# Designing a nanobody against the tryptophan synthase alpha chain

This site on the tryptophan synthase alpha chain from Ignavibacteriota poses a mixed chemical problem. Helices and glycine-rich loops place nonpolar patches beside charged groups, so a binder must cover the former without leaving the latter buried and unpaired.

Target sequence: MSYISNYIDTLNKNNRKALSIFLTAGFPNKTNFVDLAKSVLDSGADMIELGIPFSDPLADGPIIQATSKLALDAGVTSKDVLGYAEQISEHSNKPIVLMGYANPIKKYGIENFLRDAANAGAKGLIVPDVPLEEYDSFFNNEIVSQSERSQGLDVILLTTPTSSEERIKQIDKKSSGFVYCVSITGTTGVKDSFDDSTTDNLKRTYSLIQKNKMLIGFGISKPEDVKRFAPFCDGVIVGSRVMKSLLNGEERKETLKIIEQLSEACEL

Starting nanobody (VHH): EVQLVESGGGLVQAGGSLRLFCAASGFTVSDNFIAWLRQAPGKRREWVALISISGTTYYADSVKDRFTISRDNAKNTVSLQMNSLKPEDTAIYFCARLDADEPPLWGQGTQVTVSS

Modelled complex:
Amino acid sequence: MSYISNYIDTLNKNNRKALSIFLTAGFPNKTNFVDLAKSVLDSGADMIELGIPFSDPLADGPIIQATSKLALDAGVTSKDVLGYAEQISEHSNKPIVLMGYANPIKKYGIENFLRDAANAGAKGLIVPDVPLEEYDSFFNNEIVSQSERSQGLDVILLTTPTSSEERIKQIDKKSSGFVYCVSITGTTGVKDSFDDSTTDNLKRTYSLIQKNKMLIGFGISKPEDVKRFAPFCDGVIVGSRVMKSLLNGEERKETLKIIEQLSEACEL
Amino acid sequence: EVQLVESGGGLVQAGGSLRLFCAASGFTVSDNFIAWLRQAPGKRREWVALISISGTTYYADSVKDRFTISRDNAKNTVSLQMNSLKPEDTAIYFCARLDADEPPLWGQGTQVTVSS
């Protein structure tokens, strides 16, 4: 069982759904980013995701796209993000997950990136533009295979609401740590509706994911949203709400209060 | 009707200035993140400047210190003052309302052409 799976399982057995907070690495600025990330973990996040800034983050919403561009303009590199992960891991044993896109990782050198990420203390990696069919060519590496023994890196794959039963089972088999459940239906007012078809789809997906934990990465901006999704997942990933607070120039304590409130809602 | 309408584009010589306007109807600009983006021929749309709900401003490095985004709440508009224009600033400029959970609301765009 992977390190991240064991960690989430322990939380769930103590009547808590996992709270993962996404931050665009190096935003609002390089100098203060690590201290911000440490504070996010200390305020109730169970895990942290560091987004490697990229020019075409097509899997991300418009707020995260804006923060990614700002971080790129400030000169944040993949090497910087690995350095941030190292500093954060010196502070906390809570899992660090890196989120990056295929081209920057290829430019860094895939084998070198996987090794350096693991050595920096990252426990997981999400590469949303590497689909299941490209998994072996991208991730056939000892660092990834070690995740079965709670070492190396978990590679986390994504499901969508339209994924077939067979597709979900294949994703679960290849994924490690958790499966990231994203929503394509978010293009049509998902914020205002949590209808029966969404509930049925989540229940079905959850029943099919047997190897991994399942985290939902959509539709969550308030504690009420966490409570609505809690019956259908092992945890939640929150990015846009936190990044919106930072982009609005809100003081750190106000941003951390959002995290505290979301964390309280994760208790069952 | 909820919309954004850009104006103020045109032809200008390098080193010149233009001011673009983005007029909102059906919503209040000060309650929203408003951005300017641009698309040069054959290139992807890139963000240029952003003003947050609290009034904090952000700029792409390529336009920093030359462009200024501002908001006029009485007129319900956002503007982009563009100084020291360069030929590489030639593009269609769009304003957009950004939201965390919904697709952006786009205007139709206004052409800016900077001649050498």

All structures and outcomes here are computed, and none has been checked by experiment. Numbering runs sequentially along each chain, without an antibody scheme.

## Step 1: Y58W/D101W

Y58W/D101W ranked far lower than the starting design. The binder's Tyr58 (CDR2) had lain against target Phe27, Leu70 and Leu247 and hydrogen-bonded to the Leu247 backbone, while its Asp101 (CDR3) paired with Lys191. Tryptophans supply neither the hydroxyl nor the charge, and no reliable pose emerged.

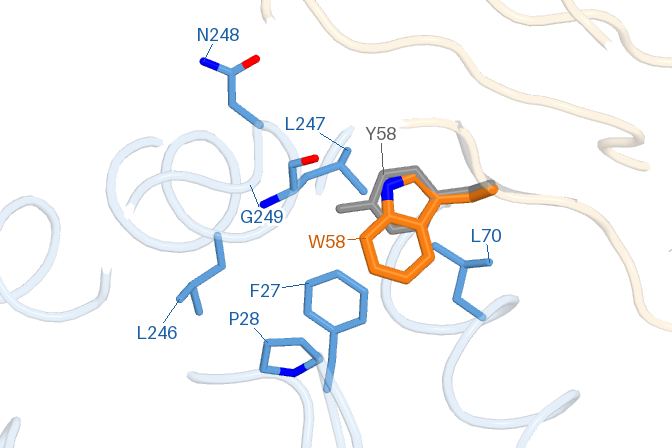
Y58W overlaid on the earlier pose near Phe27, Leu70 and Leu247, with the old side chain gray, the new orange and target residues blue. Here and below, any dashes link polar atoms that lie close in one sampled model; the text goes by what most predictions agree on, which may be fewer bonds.

## Step 2: A100M/E102H

A100M/E102H underperformed the starting design in silico. In CDR3, Ala100 had rested on target Ser240, and Glu102 only grazed Pro62. The variant could not be placed with confidence, leaving crowding by methionine and loss of the acid as possible causes.

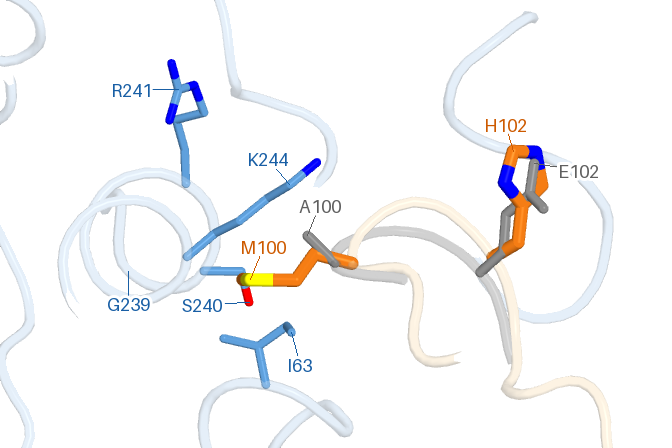
A100M/E102H overlaid on the earlier pose near target Ser240 and Lys244.

## Step 3: S52A

S52A ranked higher and became the best design so far. This CDR2 position gave up a hydrogen bond to target Asn248 but still packed against it, and the binder's Ser54 now did too. A closer fit may have outweighed both the lost bond and an unfavorable approach of binder Asp61 to target Asp73.

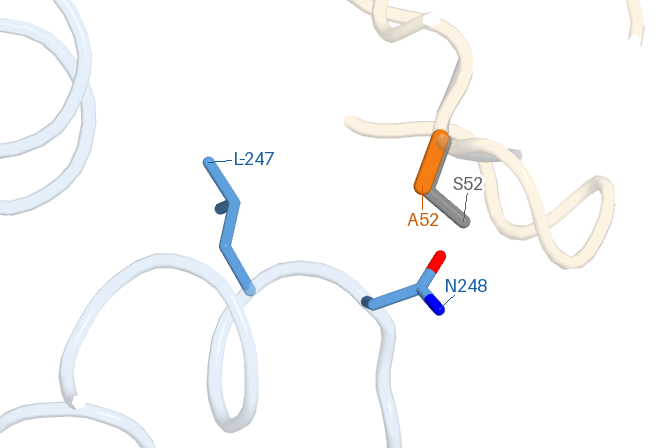
S52A beside target Leu247 and Asn248.

## Step 4: L50Y/Y59H

L50Y/Y59H ranked far below the S52A design. In CDR2, Leu50 had packed against target Leu247, whereas Tyr59 merely brushed Leu70 and Asp73. The pose became uncertain, perhaps because a rigid ring did not fit the leucine's space.

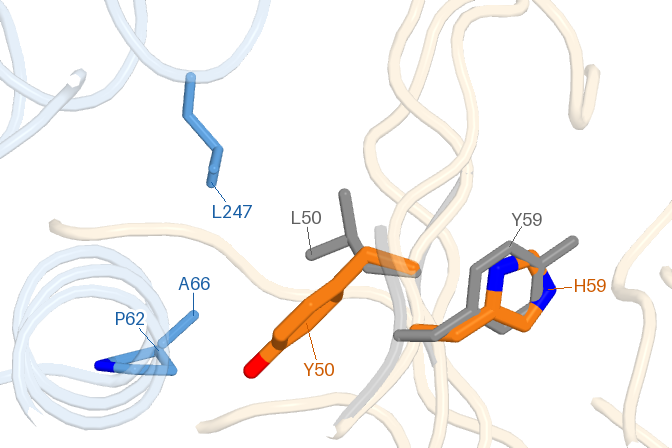
L50Y/Y59H overlaid on the earlier pose near target Pro62, Ala66 and Leu247.

## Step 5: F33N/I53S

F33N/I53S was predicted to destabilize the complex. Phe33 (CDR1) had covered target Lys244, Leu247 and Asn248, and the Ile53 backbone (CDR2) had bonded to Asn248. The nanobody adopted a different pose, with Asn33 on Leu70 and Ser53 just reaching Asp73. Losing nonpolar bulk may have loosened its original hold.

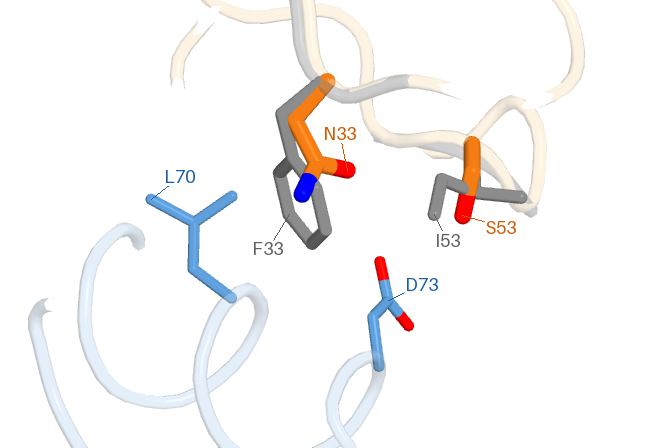
F33N/I53S near target Leu70 and Asp73, with the old binder overlaid on the new pose.

## Step 6: S54A/Y58F

S54A/Y58F ranked far lower than the best design so far. Each substitution removed a CDR2 hydroxyl: Ser54 had hydrogen-bonded to target Asn248, and Tyr58 to the Leu247 backbone. No dependable pose remained, and the pairing left unclear which loss mattered.

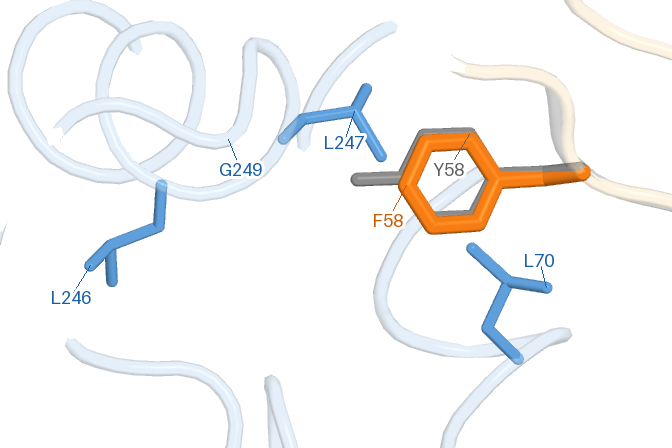
Y58F overlaid on the earlier pose near target Leu70 and Leu247.

## Step 7: S54H

S54H alone underperformed by a wide margin in silico. Serine had nestled against target Asn248, bonding to its side chain and backbone. The bulkier imidazole probably did not fit there, although the resulting pose was too uncertain to show this.

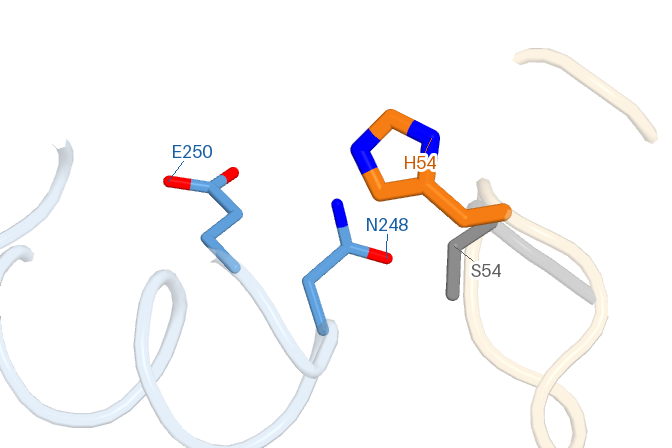
S54H overlaid on the earlier pose near target Asn248 and Glu250.

## Step 8: E102K

With E102K, the design ranked far lower. Glu102 had only skimmed target Pro62 and Gly189, so its contacts did not explain why the pose became unreliable. Reversing the charge may have disturbed CDR3 or its attraction to the target.

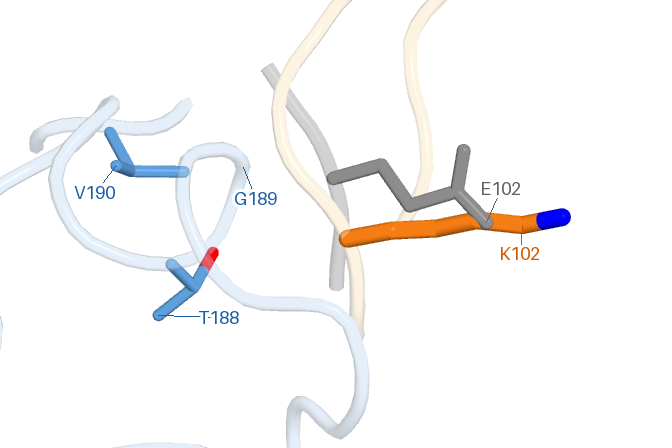
E102K near target Thr188, Gly189 and Val190.

## Step 9: F33R/L98I

F33R/L98I was predicted to destabilize the complex greatly. Arginine put a positive charge where Phe33 had met target Lys244, Leu247 and Asn248, and isoleucine reshaped the CDR3 residue resting on Pro62. Either could have spoiled the packing, and no clear pose was found.

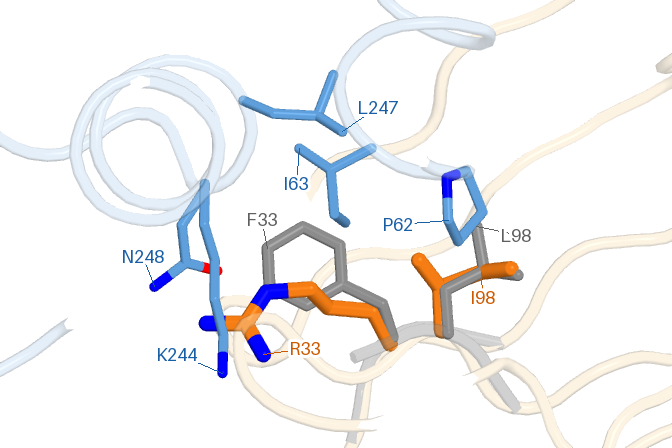
F33R/L98I overlaid on the earlier pose near target Pro62, Lys244 and Leu247.

## Step 10: D99R

D99R also ranked far lower, leaving S52A as the best design so far. Asp99 (CDR3) had made only faint contact with target Pro62, Ile63 and Lys244, and the variant had no trustworthy placement. Arginine's bulk or charge may have been awkward near Lys244 in this particular pose.

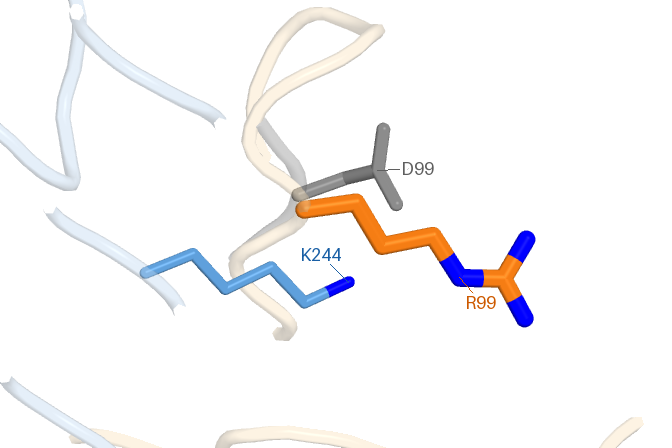
D99R overlaid on the earlier pose beside target Lys244.

## Step 11: D99E/A100D

D99E/A100D ranked far higher, and both substitutions were carried forward. Glu99 stayed peripheral. Where Ala100 had rested on target Ser240, Asp100 formed a salt bridge with Lys244, hydrogen-bonded to Ser221 and packed against Arg241. The pose shifted, adding binder contacts with target Leu58, Ala66 and Lys69. An acid plausibly suited this basic patch, though neither substitution was tested alone.

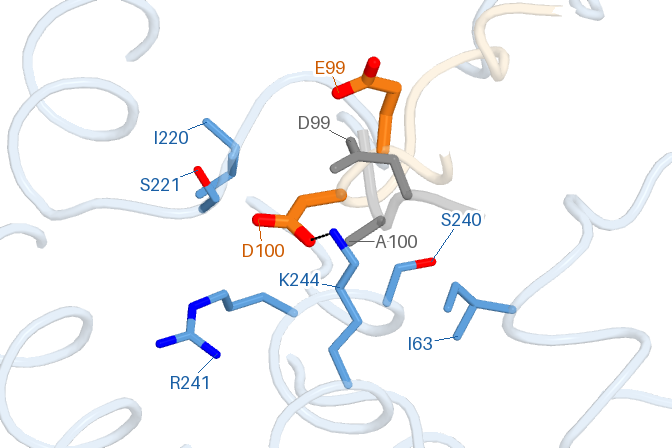
D99E/A100D near target Ser221, Arg241 and Lys244.

## Step 12: T56R/P104A

T56R/P104A outperformed the step 11 design in silico and replaced it. Thr56 (CDR2) had hardly reached target Leu247, whereas Arg56 lay against Gly249. Pro104 (CDR3) had sat on Pro62, while Ala104 packed against Lys191 and made a backbone-to-backbone hydrogen bond with it. Removing proline frees a backbone NH, which may have helped.

The pose moved again. The binder's Trp47 left target Lys69 and Leu70 for Pro62 and Gln65, its Ala35 reached Pro62, and its Phe33 lost Leu247. The gain could not be assigned to one substitution.

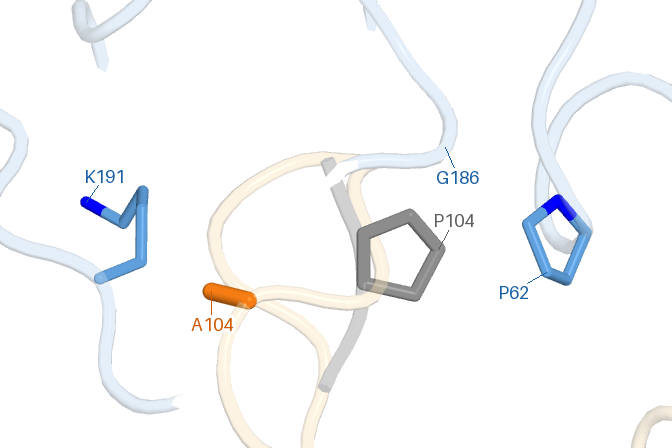
P104A near target Pro62, Gly186 and Lys191.

## Step 13: Y58L/D100N

Y58L/D100N ranked far below the step 12 design. The binder's Leu58 kept the packing on target Ala66, Leu70 and Leu247 but lost the hydrogen bond to the Leu247 backbone. Asp100 had by now retained only glancing contacts, including Lys244, and neutral Asn100 settled on Gly219. Binder Ala35, Leu50 and Ala52 also lost contacts, suggesting a wider loosening, although Phe33 and Arg56 reached Leu247.

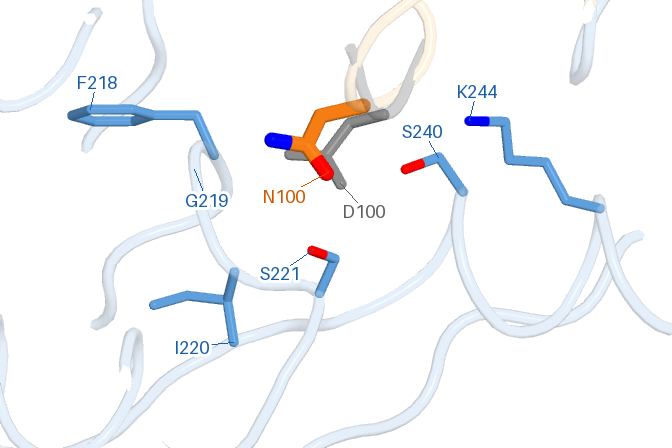
D100N near target Gly219, Ser221 and Lys244.

## Step 14: Y59Q

Y59Q left the ranking essentially unchanged and was not kept. Tyrosine and glutamine alike just grazed target Lys69, consistent with a position outside the core interface.

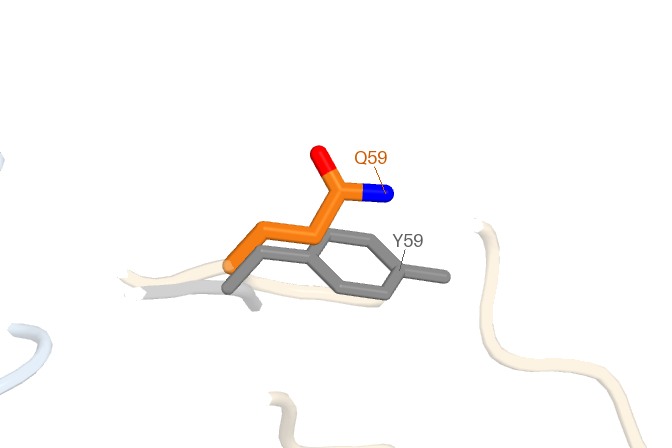
Y59Q, with no target residue close enough to be drawn.

## Step 15: S54A/E99K

S54A/E99K ranked about level with the best design so far and was not adopted. Ala54 lost the hydroxyl's bonds but kept its backbone bond and packing with target Asn248. Glu99 had no steady partner, and Lys99 only brushed Asp192. Unless the effects cancelled, this pose needed neither that hydroxyl nor that acid, which casts suspicion on Y58F in step 6.

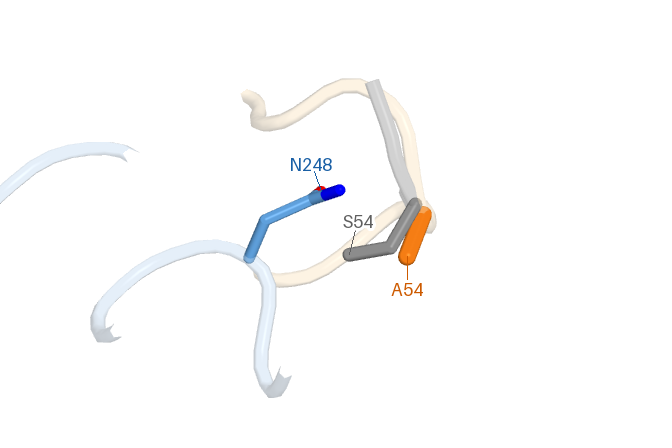
S54A beside target Asn248.

## Step 16: Y58M/Y59R

Y58M/Y59R was predicted to destabilize the complex substantially. Like leucine, the binder's Met58 covered target Ala66, Leu70 and Leu247 without the hydrogen bond, and binder Ala35, Leu50 and Ala52 again lost contacts. Arg59 remained at the fringe near Lys69. Since position 59 had tolerated glutamine, losing Tyr58 was the likelier cause.

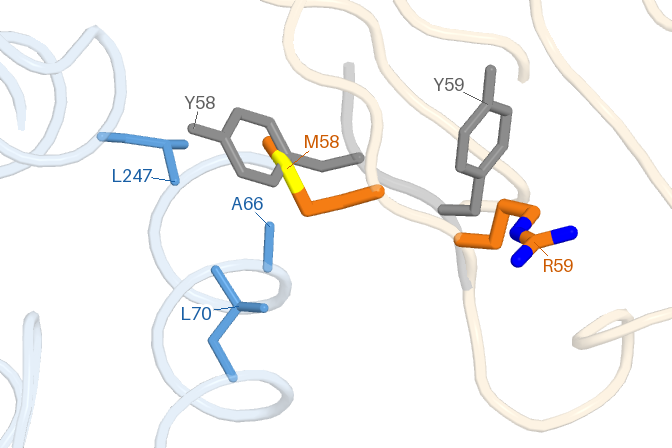
Y58M/Y59R near target Ala66, Leu70 and Leu247.

## The resulting design and the target's preferences

The best design overall came from step 12. It carried S52A/T56R/D99E/A100D/P104A, ranked far higher than the start and had a confidently predicted interface.

Final sequence: EVQLVESGGGLVQAGGSLRLFCAASGFTVSDNFIAWLRQAPGKRREWVALIAISGRTYYADSVKDRFTISRDNAKNTVSLQMNSLKPEDTAIYFCARLEDDEPALWGQGTQVTVSS

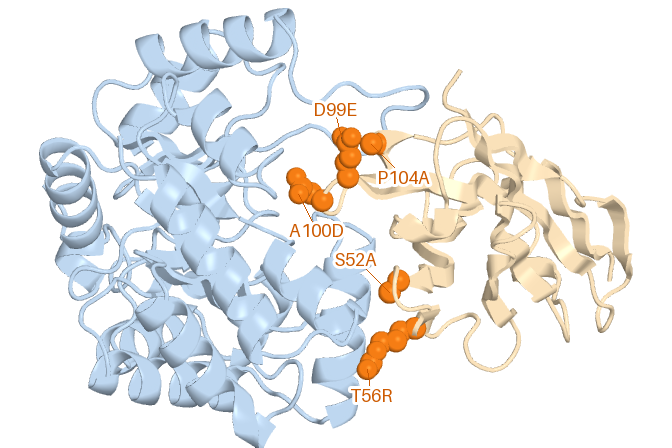
The final complex, with the target pale blue, the binder pale orange and side chains that differ from the start as orange spheres.

The predictions favor nonpolar cover for target Pro62 and Ile63, provided by the binder's Phe33, Ala35, Trp47, Leu50 and Leu98. They favor tyrosine at binder position 58, packing on Ala66, Leu70 and Leu247 while bonding to the Leu247 backbone. Every replacement ranked far lower, though each came with a second substitution. Around target Asn248, they favor small residues at binder positions 52 and 54, with backbone hydrogen bonds from 53 and 54.

In CDR3, the models favor acids at positions 100 to 102. Asp100 lay near target Lys244, Asp101 bonded to the backbones of Gly61, Ile63 and Ile64, and Glu102 bonded to Ser183. Binder Ala104, Leu105 and Trp106 lined the target loop from Thr187 to Lys191. Positions 59 and 99 appeared more tolerant in the final pose.

The predictions argue against bulk at binder position 54 and lysine at 102 and, less certainly, against a ring at 50, polar residues at 33 or any loss of the Tyr58 hydroxyl.